The problem at this site is to cover exposed hydrophobic side chains while accommodating the acidic groups and backbone carbonyls around them, on a surface assembled from helices, strands and loops. The target is a tyrosine-type recombinase/integrase from Bradyrhizobium, possibly one domain of it, and the binder is a 64-residue minibinder. All structures and effects reported here come from computational prediction, not measurement.

Target sequence: MRILPSSADCEALASFEPEDDREAAMWNAIVALIYSVGAMPSELAKVRWKDADRPKVGQWVLRLEGQAARQVPVLGWSSDRLRTYERLCRPIPEAGLMFPSDKKRFVDVASSEIRRRSRILGISPTATPTTIRRACVRDLIRAGATLEDVADLLGVKRLDAFNRFVKSLFPPTD

Starting binder: MDLDFYILFLILKIRRTLSGKSDEEKRKQVEKLIEASPEIKELMRKRGVSVEEVTDVVMEIVRA

In silico complex, binder last:
Amino acid sequence: MRILPSSADCEALASFEPEDDREAAMWNAIVALIYSVGAMPSELAKVRWKDADRPKVGQWVLRLEGQAARQVPVLGWSSDRLRTYERLCRPIPEAGLMFPSDKKRFVDVASSEIRRRSRILGISPTATPTTIRRACVRDLIRAGATLEDVADLLGVKRLDAFNRFVKSLFPPTD
Amino acid sequence: MDLDFYILFLILKIRRTLSGKSDEEKRKQVEKLIEASPEIKELMRKRGVSVEEVTDVVMEIVRA
Repeated sequence: MRILPSSADCEALASFEPEDDREAAMWNAIVALIYSVGAMPSELAKVRWKDADRPKVGQWVLRLEGQAARQVPVLGWSSDRLRTYERLCRPIPEAGLMFPSDKKRFVDVASSEIRRRSRILGISPTATPTTIRRACVRDLIRAGATLEDVADLLGVKRLDAFNRFVKSLFPPTD
Repeated sequence: MDLDFYILFLILKIRRTLSGKSDEEKRKQVEKLIEASPEIKELMRKRGVSVEEVTDVVMEIVRA
């Protein structure tokens, strides 16, 4: 089993300075979404500002399309990252992409930025979008979520491969 | 593990299992899930938040 970044590592990866730099804030928000709701970079490449609702301070609900469309809540420090980034993007083009980039380039750039941040922080093995997303799954299961709960959050339709992946996170001890 | 992940768990559980039910039924289930988890209760104690406060957050999100 691969060693996954800790919850503290994931928060640190989403906490790069300066917070008032739009690009740093953007990547903080992207990392926060990968960890807190299991978003894939390919999903985030498609998100528009109009896909976000903010029912209350510190609470976001974001529409993600993935394999199965779903609305995901973003809470706590992760919502603070989104709010910081939104403030730096004003005025908000509601029909525009939340994270502007070429979709193909976005996935590659996201992987490169996360690996860069991981190396700066001394996280070993080097964190990736995949391992951060897997840390989300780990932490939800530890919180008491069932496989179905997590699959609904992640927009997963194919449960057989997902079930094998989740089992690999908690190997039996003999 | 942060209380926010447990709140996310509660939101997911309510949305998946009680979609279309009344607010009263949803609130009762949230309270039941919290009461069943020593881990959630300990994190709530450390943060100084009540069952009512956590339930309100869950309901604000599931209503939206």

The binder's helix 1 lays Phe5, Ile7, Leu8, Ile11 and Leu12 across a patch that includes target Tyr35, Pro73, Leu75, Leu140 and Leu153. Further along, binder Lys13 and Arg16 form salt bridges with target Asp149. Helix 4 and the binder's C-terminus lie beside target Pro55, Lys56, Gln59 and Val61. Each step is compared with the reference, the best design up to that point, which is initially the starting binder.

Step 1, D4K/F5I, scores far below the reference. Binder Asp4 only grazes target Leu75, Gly76 and Trp77, whereas Phe5 rests against Tyr35, Cys136, Asp139 and Leu140. The variant has no reliably predicted binding mode, so the effects of reversing a charge and removing an aromatic ring cannot be separated. Neither substitution is kept.

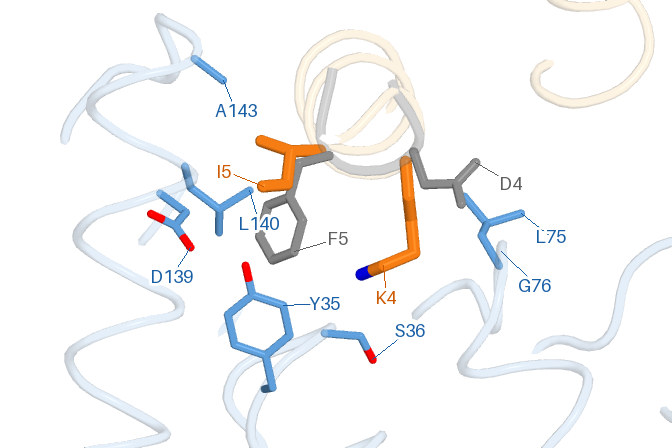
D4K/F5I near target Tyr35, Leu75, Asp139 and Leu140, with old side chains in gray, new ones in orange and target residues in blue. In every panel, a dashed line is a polar contact in that particular model; the description keeps to bonds found in a majority of the models.

Step 2, R15A, is computed to be strongly unfavorable and is dropped. Binder Arg15 hydrogen-bonds to the backbone of target Gln71, which a methyl side chain cannot do, and the alanine variant cannot be placed with confidence. As this is the only substitution, the result suggests that the long hydrogen-bond donor helps fix helix 1 against the target's strand.

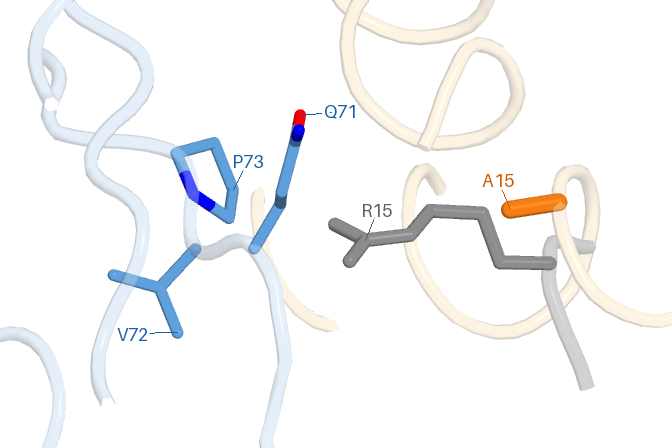
R15A beside target Gln71, Val72 and Pro73.

With A64H in step 3, predicted binding is greatly improved. The binder's terminal alanine touches only target Pro55. Histidine retains that contact, extends to Asp53 and Val61, and hydrogen-bonds to Asp53; binder Phe9 also picks up target Ala143. An imidazole offers both a flat face and a polar nitrogen, which plausibly suits a spot where a carboxylate adjoins nonpolar side chains. This design becomes the reference.

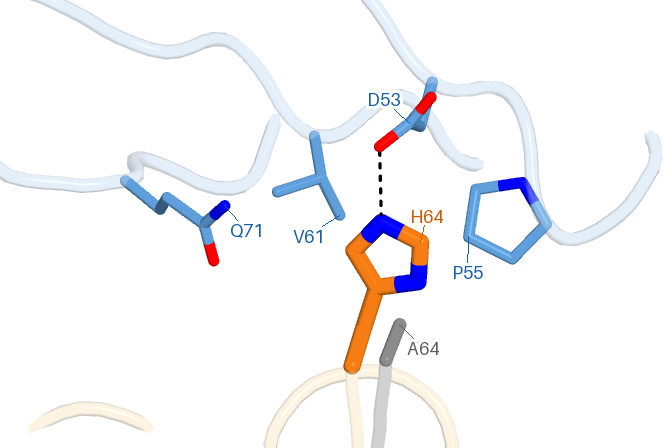
A64H with target Asp53, Pro55, Val61 and Gln71.

Step 4, M1W/Y6R, is expected to give a much weaker binder. Binder Met1 lies against target Asp139, Arg142 and Ala143, while tryptophan sits elsewhere, against Tyr35, Ser36 and Trp77, with a hydrogen bond to Tyr35. Arg6 meets target Ala143 as Tyr6 does. Binder Phe5, Phe9 and Leu12 lose target Ser36, Ala143 and Leu140, respectively, so the new contacts may come at the expense of how helix 1 is seated. The pair is discarded.

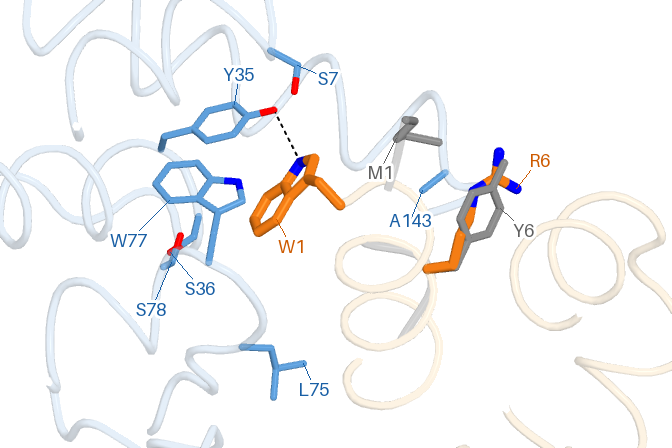
M1W/Y6R near target Tyr35, Ser36, Trp77 and Ala143, with the old binder superimposed on the new pose.

In step 5, I11M/L12R scores far below the reference and is set aside. Binder Ile11 covers target Pro73, and Leu12 fits against Leu140, Asp149 and Leu153. No dependable complex is predicted for the variant. Placing a charge between two target leucines is a likely cost, even with an aspartate nearby, although the methionine may also contribute.

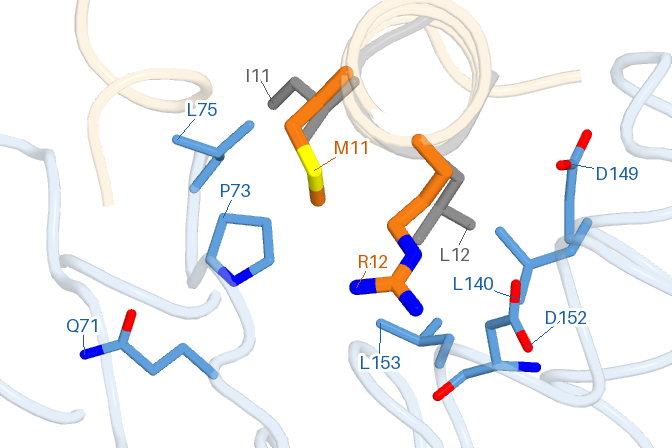
I11M/L12R with target Pro73, Leu140, Asp149 and Leu153.

Predicted binding is sharply reduced by L8Y/R15E in step 6. Binder Leu8 bridges target Pro73, Leu140 and Leu153. Tyrosine leaves both leucines for Ser36, Pro73, Val74 and Leu75, hydrogen-bonding to the Leu75 backbone, while Glu15 gives up the bond to target Gln71 and finds no stable partner. Binder Val57 gains target Leu75, but Met1 loses Asp139 and Arg142, and Leu12 loses Leu140. Poorer hydrophobic coverage and the missing donor could both matter, and the reference stands.

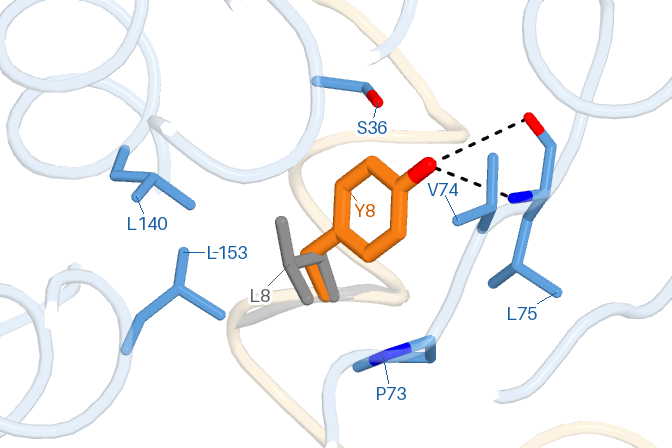
L8Y among target Ser36, Pro73, Leu75, Leu140 and Leu153.

Step 7, I7Y/I61H, is computed to be unfavorable. Binder Ile7 sits against target Leu75, which tyrosine hardly reaches, and His61 keeps the contacts of Ile61 with target Gln59 and Pro73. Binder Asp4 gains Leu75, but His64 loses its hydrogen bond to target Asp53, and Phe5 and Glu60 lose Ser36 and Pro55, respectively. The rings may fit less closely than the branched aliphatic chains, and both isoleucines stay.

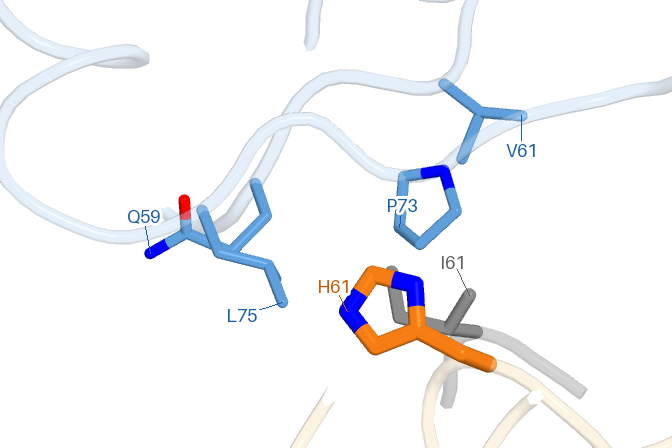
I61H with target Gln59, Val61, Pro73 and Leu75.

F9N/E60Y, in step 8, scores below the reference and is not retained. Binder Phe9 spans target Ala143, Gly144 and Ala145; asparagine touches Ala145 and hydrogen-bonds to the Ala143 backbone. Tyr60 keeps the contact of Glu60 with target Pro55 but exchanges Lys56 for Gln59. Binder Asp4 gains target Leu75, while Met1, Phe5 and His64 each lose a partner. The added hydrogen bond apparently does not offset the other changes, though neither substitution can be singled out.

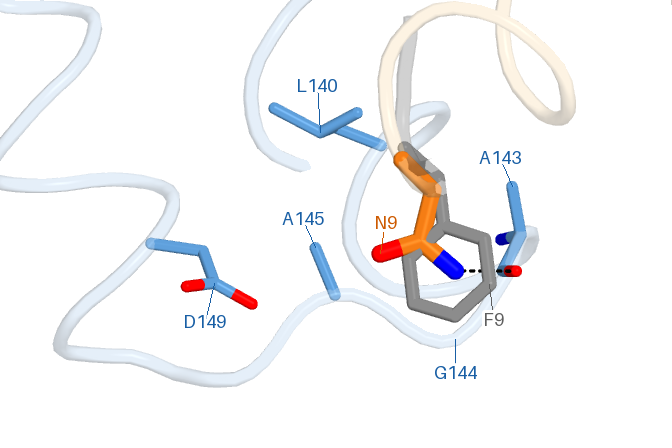
F9N beside target Ala143, Gly144 and Ala145.

Step 9, V57T/E60T, is expected to give a stronger binder. Binder Val57 only brushes target Gln59 and Leu75, whereas the similarly shaped threonine hydrogen-bonds to Gln59. Thr60 meets target Pro55 and Lys56 as the glutamate does. Binder Asp4 gains target Leu75, while Phe5, Ile61 and His64 lose Ser36, Gln59 and Pro55, respectively. The new hydrogen bond may help, but the gain belongs to the pair, and both threonines enter the reference.

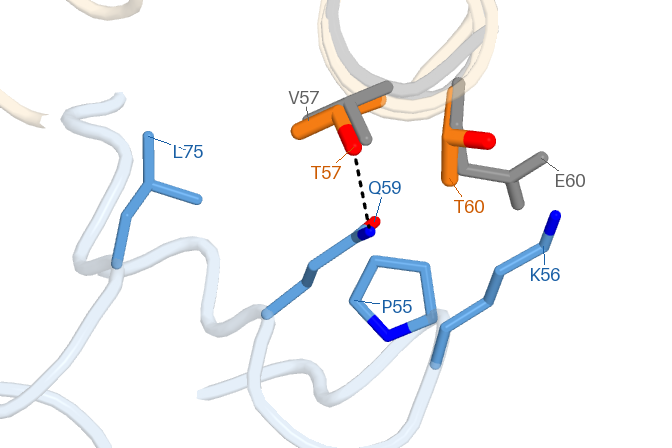
V57T/E60T with target Pro55, Lys56, Gln59 and Leu75.

For R15K/R16V in step 10, predicted binding is reduced. Binder Lys15 remains positive yet makes no lasting contact in place of the bond to target Gln71. Arg16 in the reference forms salt bridges with target Asp149 and Asp152 and a hydrogen bond to the Glu148 backbone, whereas valine scarcely meets Asp149. Binder Leu12 also loses target Leu140, and Ile61 trades target Val61 for Leu75. The reach and bonding capacity of arginine appear useful here, and both arginines remain.

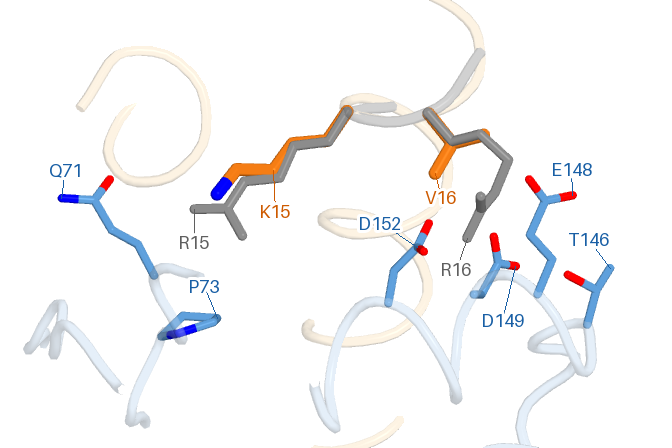
R15K/R16V near target Gln71, Glu148, Asp149 and Asp152.

Step 11, R16E/H64I, is computed to be highly unfavorable. Binder Glu16 replaces the salt bridges with a negative charge close to target Asp149. Ile64 contacts target Pro55 and Val61 but cannot reproduce the histidine's hydrogen bond to Asp53. Binder Thr57 gains packing against target Gln59, while Phe9 loses Ala143 and Leu12 loses Leu140. Repulsion and lost polar bonds probably combine, and the variant is rejected.

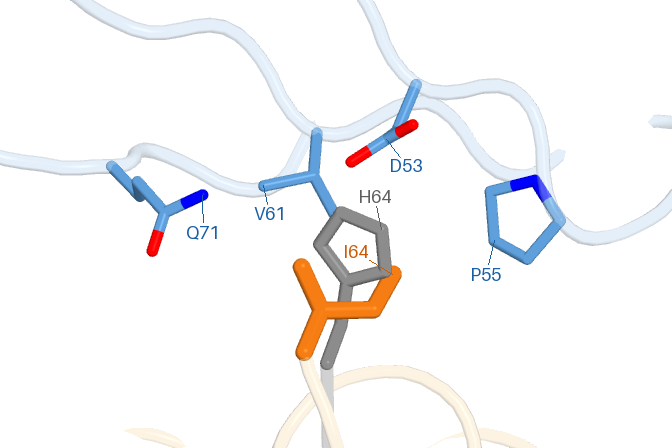
H64I with target Asp53, Pro55, Val61 and Gln71.

In step 12, L8M/F9L scores below the reference, which is left as it is. Binder Met8 retains target Pro73 and Leu153 but not Leu140, and Leu12 loses Leu140 too. Leu9 keeps the phenylalanine's contacts with target Ala143, Gly144 and Ala145 and adds Asp149. Both substitutions preserve hydrophobicity, so side-chain shape and the reduced coverage of Leu140 are plausible causes.

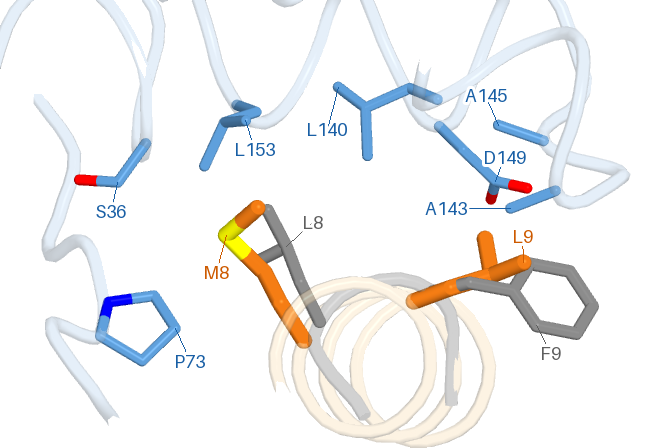
L8M/F9L with target Pro73, Leu140, Ala143, Ala145 and Leu153.

Step 13, Y6D/R15M, is expected to give a far weaker binder and is not adopted. Binder Tyr6 leans on target Ala143, and Arg15 bonds to the Gln71 backbone; the variant's position on the target is uncertain. Methionine has length but no side-chain donor, so the result agrees with R15A and leaves the cost of Asp6 unknown.

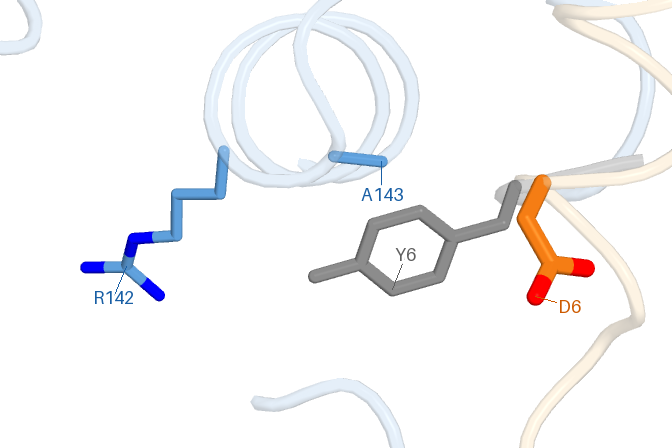
Y6D beside target Arg142 and Ala143.

With I7S in step 14, predicted binding is greatly reduced. Binder Ile7 has just one partner, target Leu75, yet its replacement by a small polar residue leaves no trustworthy model of the complex. This lone substitution suggests that hydrophobic bulk here matters more than the modest contact implies, perhaps also by supporting the binder's fold. Ile7 is retained.

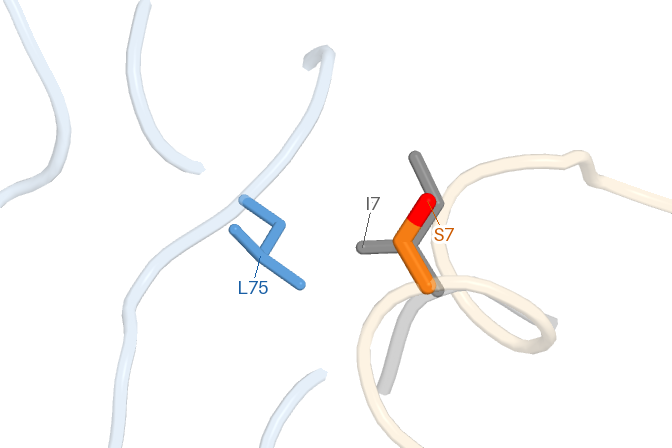
I7S next to target Leu75.

Step 15, M1V/F9A, scores above the reference and replaces it. Binder Val1 touches target Asp139 and Arg142 just as methionine does. Ala9 keeps target Ala143 and Ala145 while giving up Gly144, and binder Arg16 gains a hydrogen bond to target Thr146. Smaller side chains may let helix 1 settle more comfortably, but neither substitution is tested alone. A large ring at position 9 appears dispensable in this design.

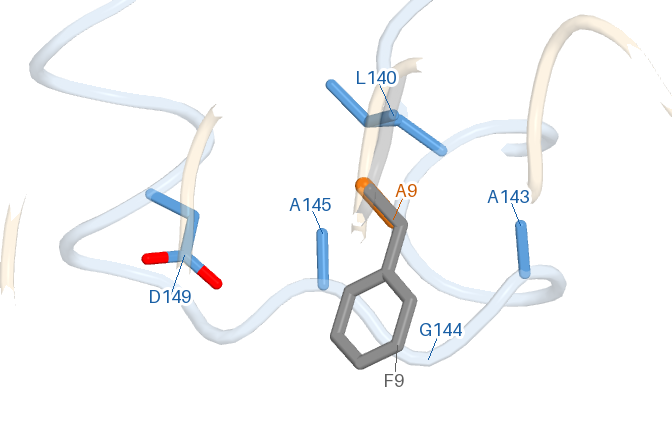
F9A near target Leu140, Ala143, Gly144 and Ala145.

Predicted binding is essentially unchanged by F5I/T57L in step 16, so the reference is kept. Binder Ile5 holds target Tyr35, Asp139 and Leu140 but loses Cys136, and Leu57 exchanges the hydrogen bond to target Gln59 for packing against Leu75. Binder Asp4 gains target Gly76, while Ala9, Leu12 and Ile61 lose target Ala143, Leu140 and Val61, respectively. Neither the ring nor the hydroxyl seems essential, although opposing effects could cancel. The large drop in step 1 may therefore reflect D4K or the different background.

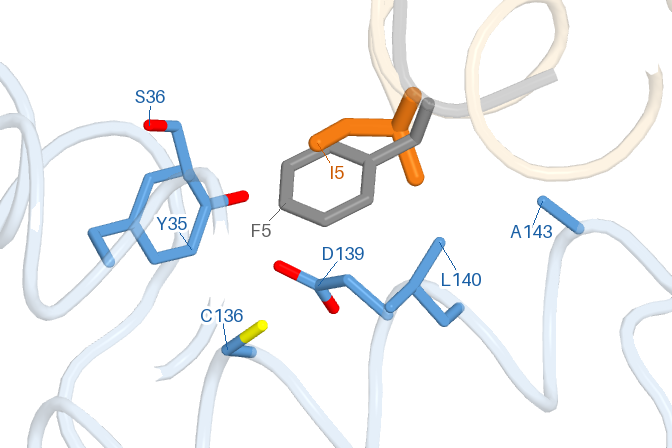
F5I with target Tyr35, Cys136, Asp139 and Leu140.

The best design carries M1V/F9A/V57T/E60T/A64H. It scores far above the starting binder, and its interface is predicted with confidence.

Final binder: VDLDFYILALILKIRRTLSGKSDEEKRKQVEKLIEASPEIKELMRKRGVSVEEVTDTVMTIVRH

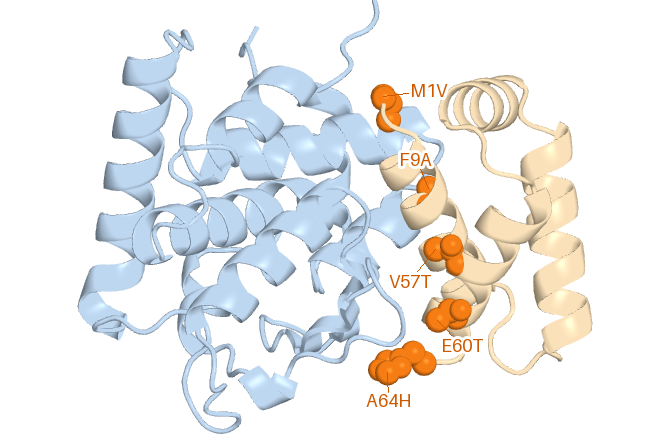
The final complex, with the target in pale blue, the binder in pale orange and side chains that differ from the start as orange spheres.

The predictions favor a binder with an aliphatic core on helix 1: Ile7 against target Leu75, Ile11 against Pro73, and Leu8 and Leu12 over Leu140 and Leu153. Binder Phe5 extends this face toward target Tyr35, with isoleucine tolerated alongside T57L, and binder Ile61 adds packing against target Val61 and Pro73. Around the core, the favored polar groups are binder Arg15 for the target's Gln71 backbone, Lys13 (never varied) and Arg16 for Asp149, and His64 for Asp53. Valine and alanine at binder positions 1 and 9 are favored as a pair, as are threonines at 57 and 60.

The clearest things to avoid, judging from single substitutions, are serine at binder position 7 and alanine at 15 or 64; every other replacement tried at 15 also accompanies a lower prediction. Paired substitutions argue less directly against bulky aromatics at 1, 7 and 8, a charge at 12, and an acid at 16 facing target Asp149. New hydrogen bonds are not enough to improve predicted binding when the surrounding contacts suffer.